Researcher: The target is a ferritin-like domain-containing protein from Cyanophyceae, and the site mixes charged and nonpolar side chains across helices and loops. A nanobody must cover the greasy parts while compensating any polar group it strips of water.

The target sequence is: MLENLKIALTEAIEDEYKARATYRLILNKFGAIRPFVNIVESEERHIQALMPLFSKYGIALPEDNWVQRVEVPASVQEACQAGVQAEIKNAQMYQRLLDLTQGYPDVQRVFLNLQSASQNNHLPAFQRGAERRLSSPFPVILGGGTQSDRRGGGHGQGRGCGHKRGR

The starting nanobody is: QWQLVESGGGLVQAGGSLRLSCTASGFNLSEYYMAWYRQTAGNEREWVAFISRSGTEYYAKSVKGRFTISRDNAKNTVYLQMNSLKPEDTAVYYCATLGPSDDPYDVDHWGQGTPVTVSS

The two are predicted to dock like this:
Amino acid sequence: MLENLKIALTEAIEDEYKARATYRLILNKFGAIRPFVNIVESEERHIQALMPLFSKYGIALPEDNWVQRVEVPASVQEACQAGVQAEIKNAQMYQRLLDLTQGYPDVQRVFLNLQSASQNNHLPAFQRGAERRLSSPFPVILGGGTQSDRRGGGHGQGRGCGHKRGR
Amino acid sequence: QWQLVESGGGLVQAGGSLRLSCTASGFNLSEYYMAWYRQTAGNEREWVAFISRSGTEYYAKSVKGRFTISRDNAKNTVYLQMNSLKPEDTAVYYCATLGPSDDPYDVDHWGQGTPVTVSS
Repeated sequence: MLENLKIALTEAIEDEYKARATYRLILNKFGAIRPFVNIVESEERHIQALMPLFSKYGIALPEDNWVQRVEVPASVQEACQAGVQAEIKNAQMYQRLLDLTQGYPDVQRVFLNLQSASQNNHLPAFQRGAERRLSSPFPVILGGGTQSDRRGGGHGQGRGCGHKRGR
Repeated sequence: QWQLVESGGGLVQAGGSLRLSCTASGFNLSEYYMAWYRQTAGNEREWVAFISRSGTEYYAKSVKGRFTISRDNAKNTVYLQMNSLKPEDTAVYYCATLGPSDDPYDVDHWGQGTPVTVSS
């Protein structure tokens, strides 16, 4: 029972560490792009939500060493595609971890919140981004190419790859 | 209503330093991601650095280790400290905010720009 809790908490925080490291590296490569700029802050909050559970149950907190272990996609569109897959896997992971942590309602509440964020907020944001033709933050407009847009117009509290870029 | 005003640009010799300032009016910059971009004639604007609401700093590869972004929320101002300047850093520098838009490339507001010239 406690061994299952250790496994579950460790798998959860390692996945959140991986996501945070990956999104930070994407931002280092491409600049302040959505949805990564907001989702990385969400991953930080998820890590902070998990950490007290380790203390509560006397479980050693794993070190975050993911910055050397993740790869950065070649483009923003590919990064959004990878984000879609990562969030699908994250939600599936939390379903398994909920089954593994029966008897720990405090842990299950945190896992449910994190699963909900993945399914209801992050996944749709990445799906919208993956559907767009994306270029650098300042694309050059070279006849027949994609035109960059410089106005605000969206909502979503910085939550999404919300618009398709025009042509 | 909303304004971003850059200052601190000018002419500097290679190896020198400049500090750019960007002061916001009409909104509280602590609620926004703030960024610096630059542009040379005939080229697209490129991102230089940005700072998140939580204070995490990000830098383009070409400036990492030489430039530092910082924010003073009490003065509603973001800074770009530019050290070890090279002729390649010659550009018009723009302050920008990444507001509530969902578009991954949509910059909510731009400043007017401040020119920087680095002579050899």

Modeller: Every structure here, like every gain, loss or tie, is computed rather than measured. Numbering runs sequentially along each chain, not by an antibody scheme, and all replacements are in the binder.

Researcher: In CDR2, Ser52 hydrogen-bonds to target Glu41, and Tyr58 lies against target Arg24, Leu27 and Asn28. True or false: with Ser52Asn and Tyr58Leu, the mutant binds less well than the start.

Modeller: True, predicted binding is far worse, and no reliable pose emerges. Leucine may cover that helix less well than a flat ring, but the two replacements cannot be separated.

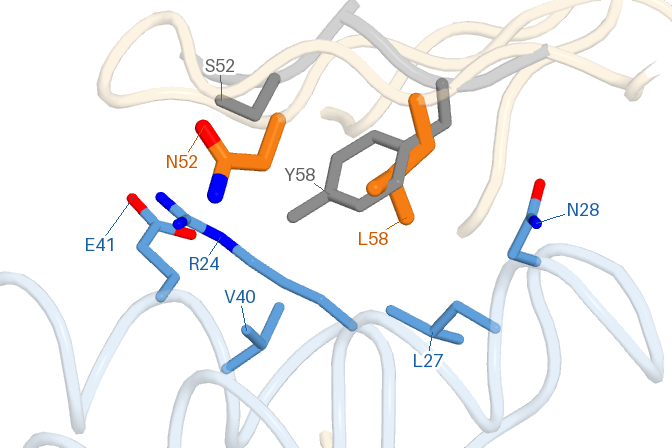
Tyr58Leu and Ser52Asn, old side chains gray and new ones orange, with target Arg24, Leu27, Asn28 and Glu41 in blue. These views use one predicted model apiece and draw its polar contacts as dashes; the text goes by what most predictions agree on, which may be fewer bonds.

Researcher: In CDR3, Ser101 has a backbone hydrogen bond with target Arg34, while Val107 makes no lasting contact. Does Ser101Asn with Val107Pro bind more poorly, as my colleague thinks?

Modeller: Yes, much more poorly in the predictions, with no dependable placement. Proline restricts the backbone and could distort the loop, though it is not tested alone.

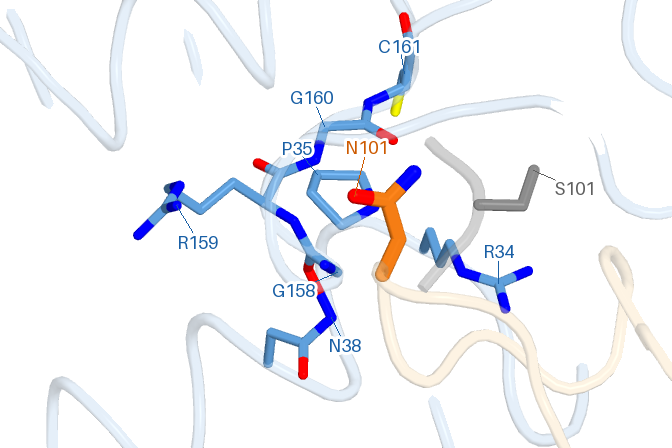
Ser101Asn, overlaid on the earlier pose, near target Arg34, Pro35 and Asn38.

Researcher: Asp103 in CDR3 only grazes target Arg34 and His163. Is the binder worse after Asp103Asn?

Modeller: Yes, it is predicted to be worse, and its pose becomes uncertain. Such faint contacts explain little, but the negative charge may help attract this arginine-rich surface.

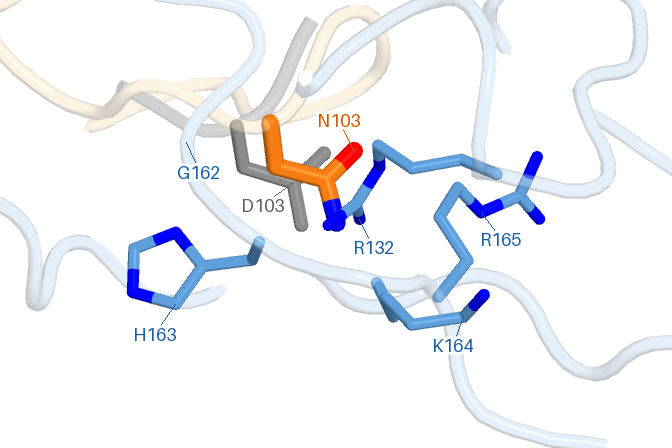
Asp103Asn, overlaid on the earlier pose, near target Arg132 and His163.

Researcher: Tyr105 in CDR3 just brushes target Ser136. Would Tyr105Thr strengthen the grip?

Modeller: No, modelled binding stays roughly where it was. The pose shifts and threonine skims target Gly152, so the ring seems dispensable. The starting design remains the current lead.

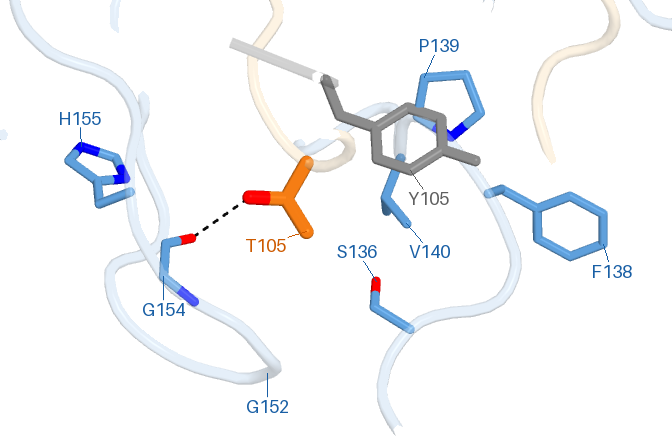
Tyr105Thr with target Ser136, Phe138 and Gly152.

Researcher: Tyr33 in CDR1 contacts target Val37, Asn38 and Glu41, hydrogen-bonding to Asn38 and the Val37 backbone. Leu98 in CDR3 rests on target Ala32. Does binding rise after Tyr33Asn and Leu98Trp?

Modeller: No, computed binding falls steeply, leaving no trustworthy pose. Tryptophan may be too bulky beside target Ala32, or asparagine too polar for target Val37.

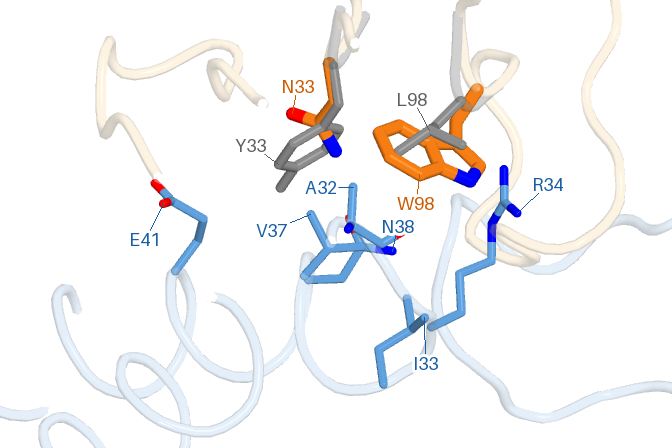
Tyr33Asn and Leu98Trp, overlaid on the earlier pose, near target Ala32, Val37 and Asn38.

Researcher: Binder Pro104 leans on target Arg132, between Ser101 with its backbone bond and the lightly engaged Tyr105. Are Ser101Asn, Pro104Gln and Tyr105Thr together bad news?

Modeller: No, they are good news for predicted binding, and this mutant becomes the current lead. Asn101 keeps the backbone bond to target Arg34, Gln104 settles against that arginine, and Thr105 makes only glancing contacts. In the shifted pose, binder Asp102 gains contact with target Pro35 and Asn38, hydrogen-bonding to the latter. Removing proline may let the loop reseat, although no single replacement can take the credit.

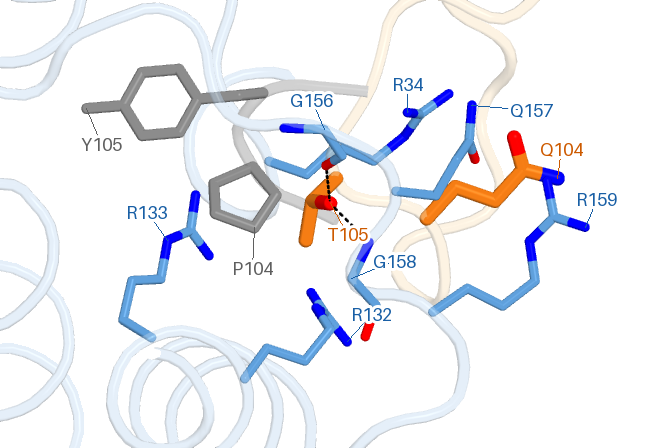
Tyr105Thr and Pro104Gln, with the old binder overlaid on the new pose, near target Arg34, Arg132 and Arg133.

Researcher: Binder Tyr58 now covers target Arg24 and Leu27, and Asp108 in CDR3 forms a salt bridge with target Arg34. True or false: Tyr58Arg with Asp108Glu binds less well than the current lead.

Modeller: True, far less well by prediction, and without a credible pose. Arginine could repel target Arg24, and the longer glutamate could misalign the salt bridge.

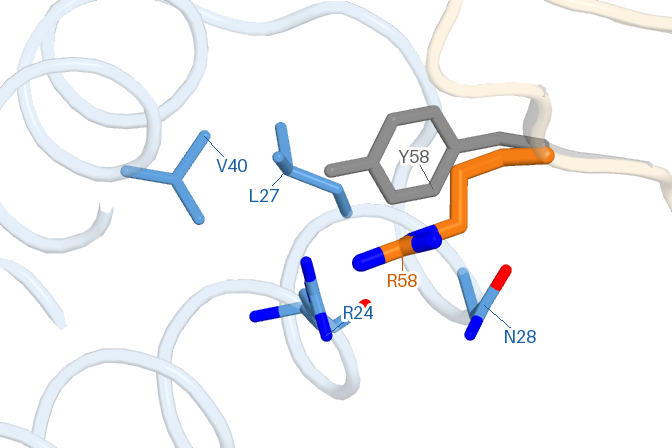
Tyr58Arg, overlaid on the earlier pose, near target Arg24, Leu27 and Asn28.

Researcher: Phe50 in CDR2 covers target Leu27, Gly31 and Ala32, adjoining the patch under binder Tyr58. Asp106 in CDR3 has a backbone hydrogen bond with target Arg34. Is my colleague right that Phe50Gly, Tyr58His and Asp106Glu together weaken binding?

Modeller: Yes, the computed loss is large, and the binder cannot be placed reliably. Deleting the phenyl ring plausibly leaves nonpolar surface uncovered, but the other replacements may contribute.

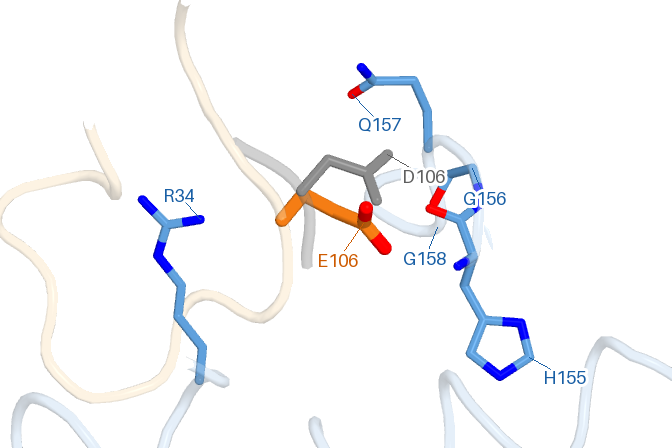
Asp106Glu, overlaid on the earlier pose, near target Arg34 and His155.

Researcher: Binder Ser52 still hydrogen-bonds to target Glu41, and Asp106 has its backbone bond to target Arg34. Is the binder worse after Ser52Leu and Asp106Glu?

Modeller: No, it is predicted to bind far better and becomes the current lead. Leu52 nestles against target Val37 and Glu41, while Glu106 keeps the backbone bond. As the pose shifts, target Glu41 gains a hydrogen bond from binder Tyr33, plus a salt bridge and backbone bond with binder Arg53. Leucine may add nonpolar contact while its neighbours satisfy the carboxylate, though neither replacement is isolated.

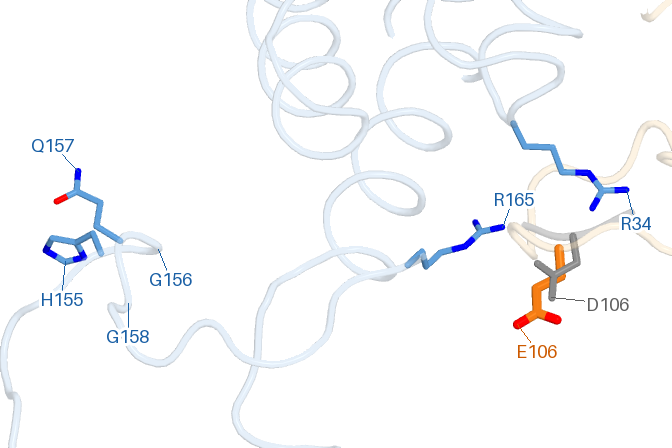
Asp106Glu with target Arg34, His155 and Gln157.

Researcher: Beside Leu52 and those contacts, binder Ser54 touches and hydrogen-bonds to target Glu41, while Asp108 pairs with target Arg34. Would Leu52Ile, Ser54Tyr and Asp108Asn strengthen the grip?

Modeller: No, the modelled grip weakens greatly. The pose moves, Ile52 retains only target Glu41, Tyr54 meets target Glu44 instead, and Asn108 has no stable partner. Binder Arg53 also approaches the like-charged target Arg45, and two CDR3 backbone bonds disappear. Both the lost salt bridge and crowding in CDR2 could matter.

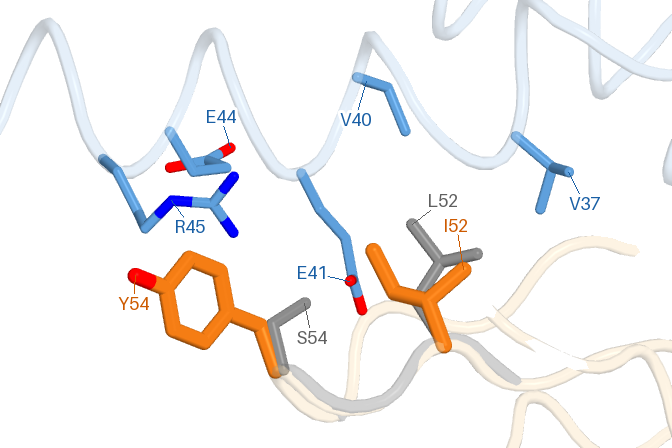
Leu52Ile and Ser54Tyr, with the old binder overlaid on the new pose, near target Val37, Glu41, Glu44 and Arg45.

Researcher: Binder Tyr33 now lies on target Val37 and Asn38 and hydrogen-bonds to Asn38 and Glu41. Determine whether binding rises after Tyr33Val.

Modeller: Yes, predicted binding rises, making this the current lead. Val33 touches target Val37, which binder Phe50 also reaches in the adjusted pose. Binder Arg53 gains a hydrogen bond to target Asn38 and packing against Glu41. In exchange, binder Leu52 leaves target Val37, and binder Ser54 and Pro100 each lose a hydrogen bond. A compact nonpolar residue may let its neighbours fit the helix better.

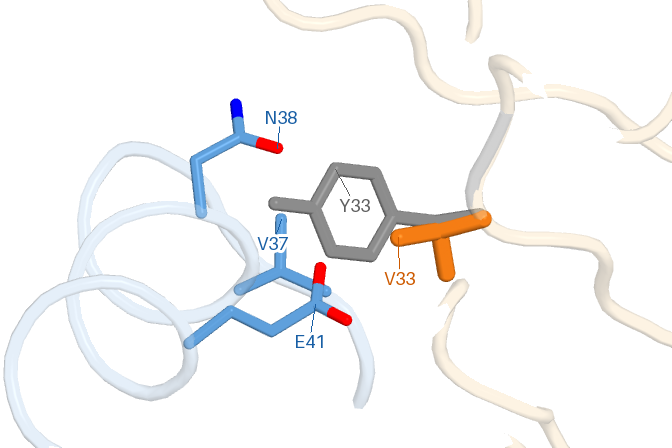
Tyr33Val, with the old binder overlaid on the new pose, near target Val37, Asn38 and Glu41.

Researcher: Binder Gln104 now only skims target Arg34, Arg132 and Gly160. Is Gln104Trp bad news?

Modeller: Yes, expected binding drops. Tryptophan makes little contact itself, while binder Asp102 loses its salt bridge to target Arg34, its packing against Asn38 and its backbone bond to Arg132. The bulk probably displaces the loop.

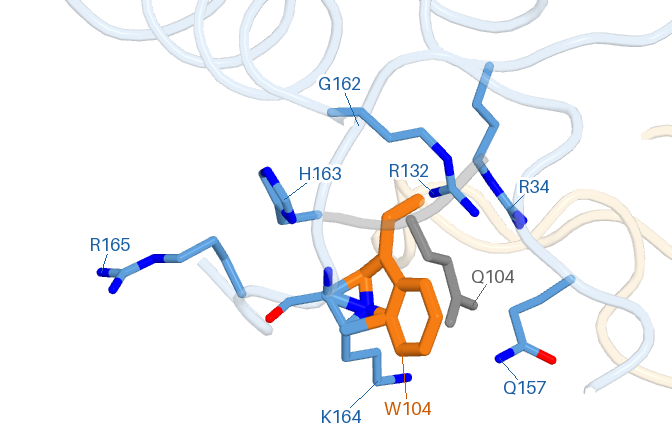
Gln104Trp with target Arg34, Arg132 and Gly162.

Researcher: In the current lead, Asp102 has those three contacts, touches target Pro35 and hydrogen-bonds to Asn38. Binder Gly99 has backbone bonds with target Arg34 and Asn38. Binder Asp103 has a salt bridge to target Arg128 and a backbone bond to Arg132. True or false: Gly99Asp, Asp102Trp and Asp103Glu together reduce binding.

Modeller: True, and the predicted drop is large. Asp99 keeps only the bond to target Arg34. Trp102 lies against target Ala125 and the tail from His163 to Arg165, which Glu103 merely brushes. The shifted loop loses both aspartates' salt bridges, and the tail contacts apparently cannot compensate.

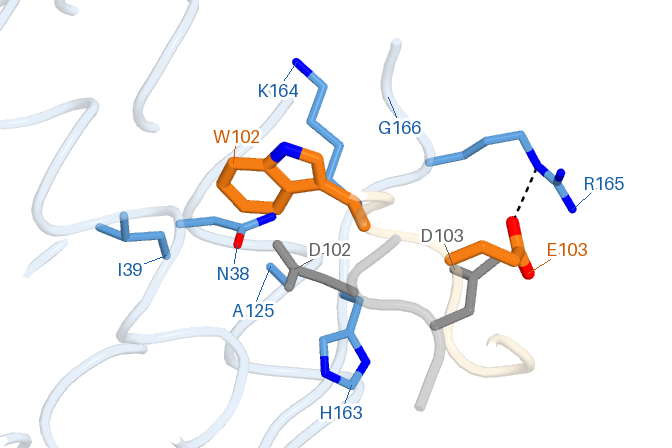
Asp102Trp and Asp103Glu, with the old binder overlaid on the new pose, near target Ala125, His163, Lys164 and Arg165.

Researcher: Asp102Leu alone removes the carboxylate bonded to target Arg34 and Asn38. Does it bind more poorly, as my colleague thinks?

Modeller: Yes, the predictions agree. The pose shifts, and leucine contacts target Asn38 and Ala125, while binder Gln104 gains a backbone bond to target Arg34. That seems too little to repay the lost polar bonds.

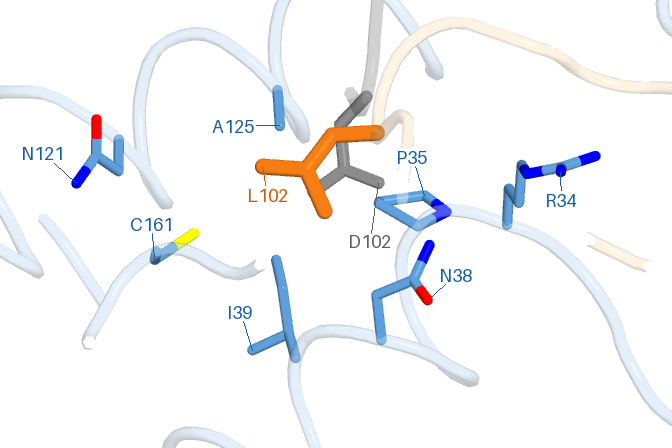
Asp102Leu with target Arg34, Pro35, Asn38 and Ala125.

Researcher: Ser30 in CDR1 and Glu57 in CDR2 have no consistent partners, while Tyr58 lies on target Arg24, Leu27 and Asn28. Is the binder worse after Ser30Gly, Glu57Thr and Tyr58Phe?

Modeller: No, computed binding is about the same, so the current lead stays. Phe58 covers the same residues, suggesting that the ring matters more than the hydroxyl. With a shift in pose, binder Asp103 trades its backbone bond to target Arg132 for a salt bridge, and binder Asp102 loses its bridge to target Arg34.

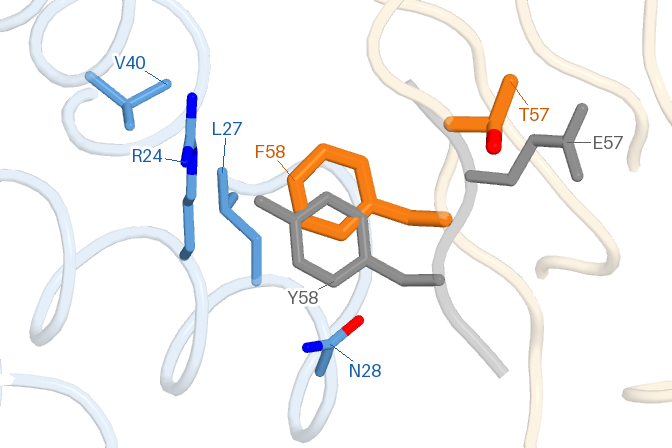
Tyr58Phe and Glu57Thr with target Arg24, Leu27 and Asn28.

Researcher: Which design is best overall?

Modeller: The one carrying Tyr33Val, Ser52Leu, Ser101Asn, Pro104Gln, Tyr105Thr and Asp106Glu. It is predicted to bind far better than the start, with a confidently modelled interface.

Its sequence is: QWQLVESGGGLVQAGGSLRLSCTASGFNLSEYVMAWYRQTAGNEREWVAFILRSGTEYYAKSVKGRFTISRDNAKNTVYLQMNSLKPEDTAVYYCATLGPNDDQTEVDHWGQGTPVTVSS

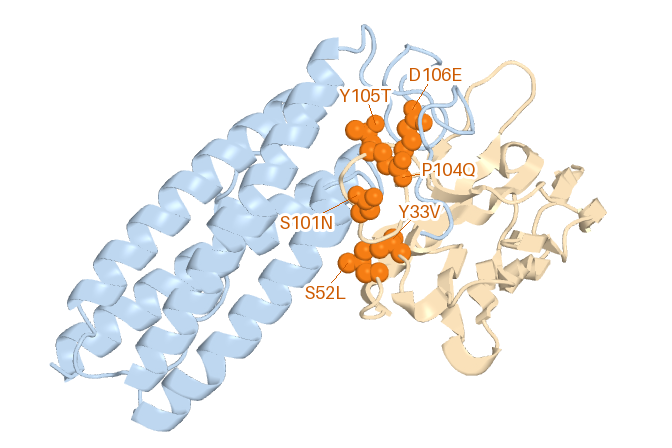
The whole final complex, target pale blue and binder pale orange, with side chains that differ from the start as orange spheres.

Researcher: What does this target want from a binder?

Modeller: The predictions favor aromatic cover from binder Trp47, Phe50 and Tyr58 over the target stretch from Arg24 to Ala32, with phenylalanine apparently acceptable at 58. Near target Val37 and Glu41, they favor a small nonpolar residue at binder position 33 and, judging from a paired replacement, leucine at 52, with binder Arg53 supplying the countercharge.

In CDR3 they favor aspartates at 102 and 108 for target Arg34, and at 103 for target Arg128. They also favor a loop shape that preserves the backbone bonds linking binder positions 99, 101 and 106 to target Arg34. They disfavor neutralizing those aspartates or putting tryptophan at 104. Less certainly, since these come only in combinations, they disfavor removing the rings at 50 and 58, adding bulk at 54 or 98, and placing proline at 107.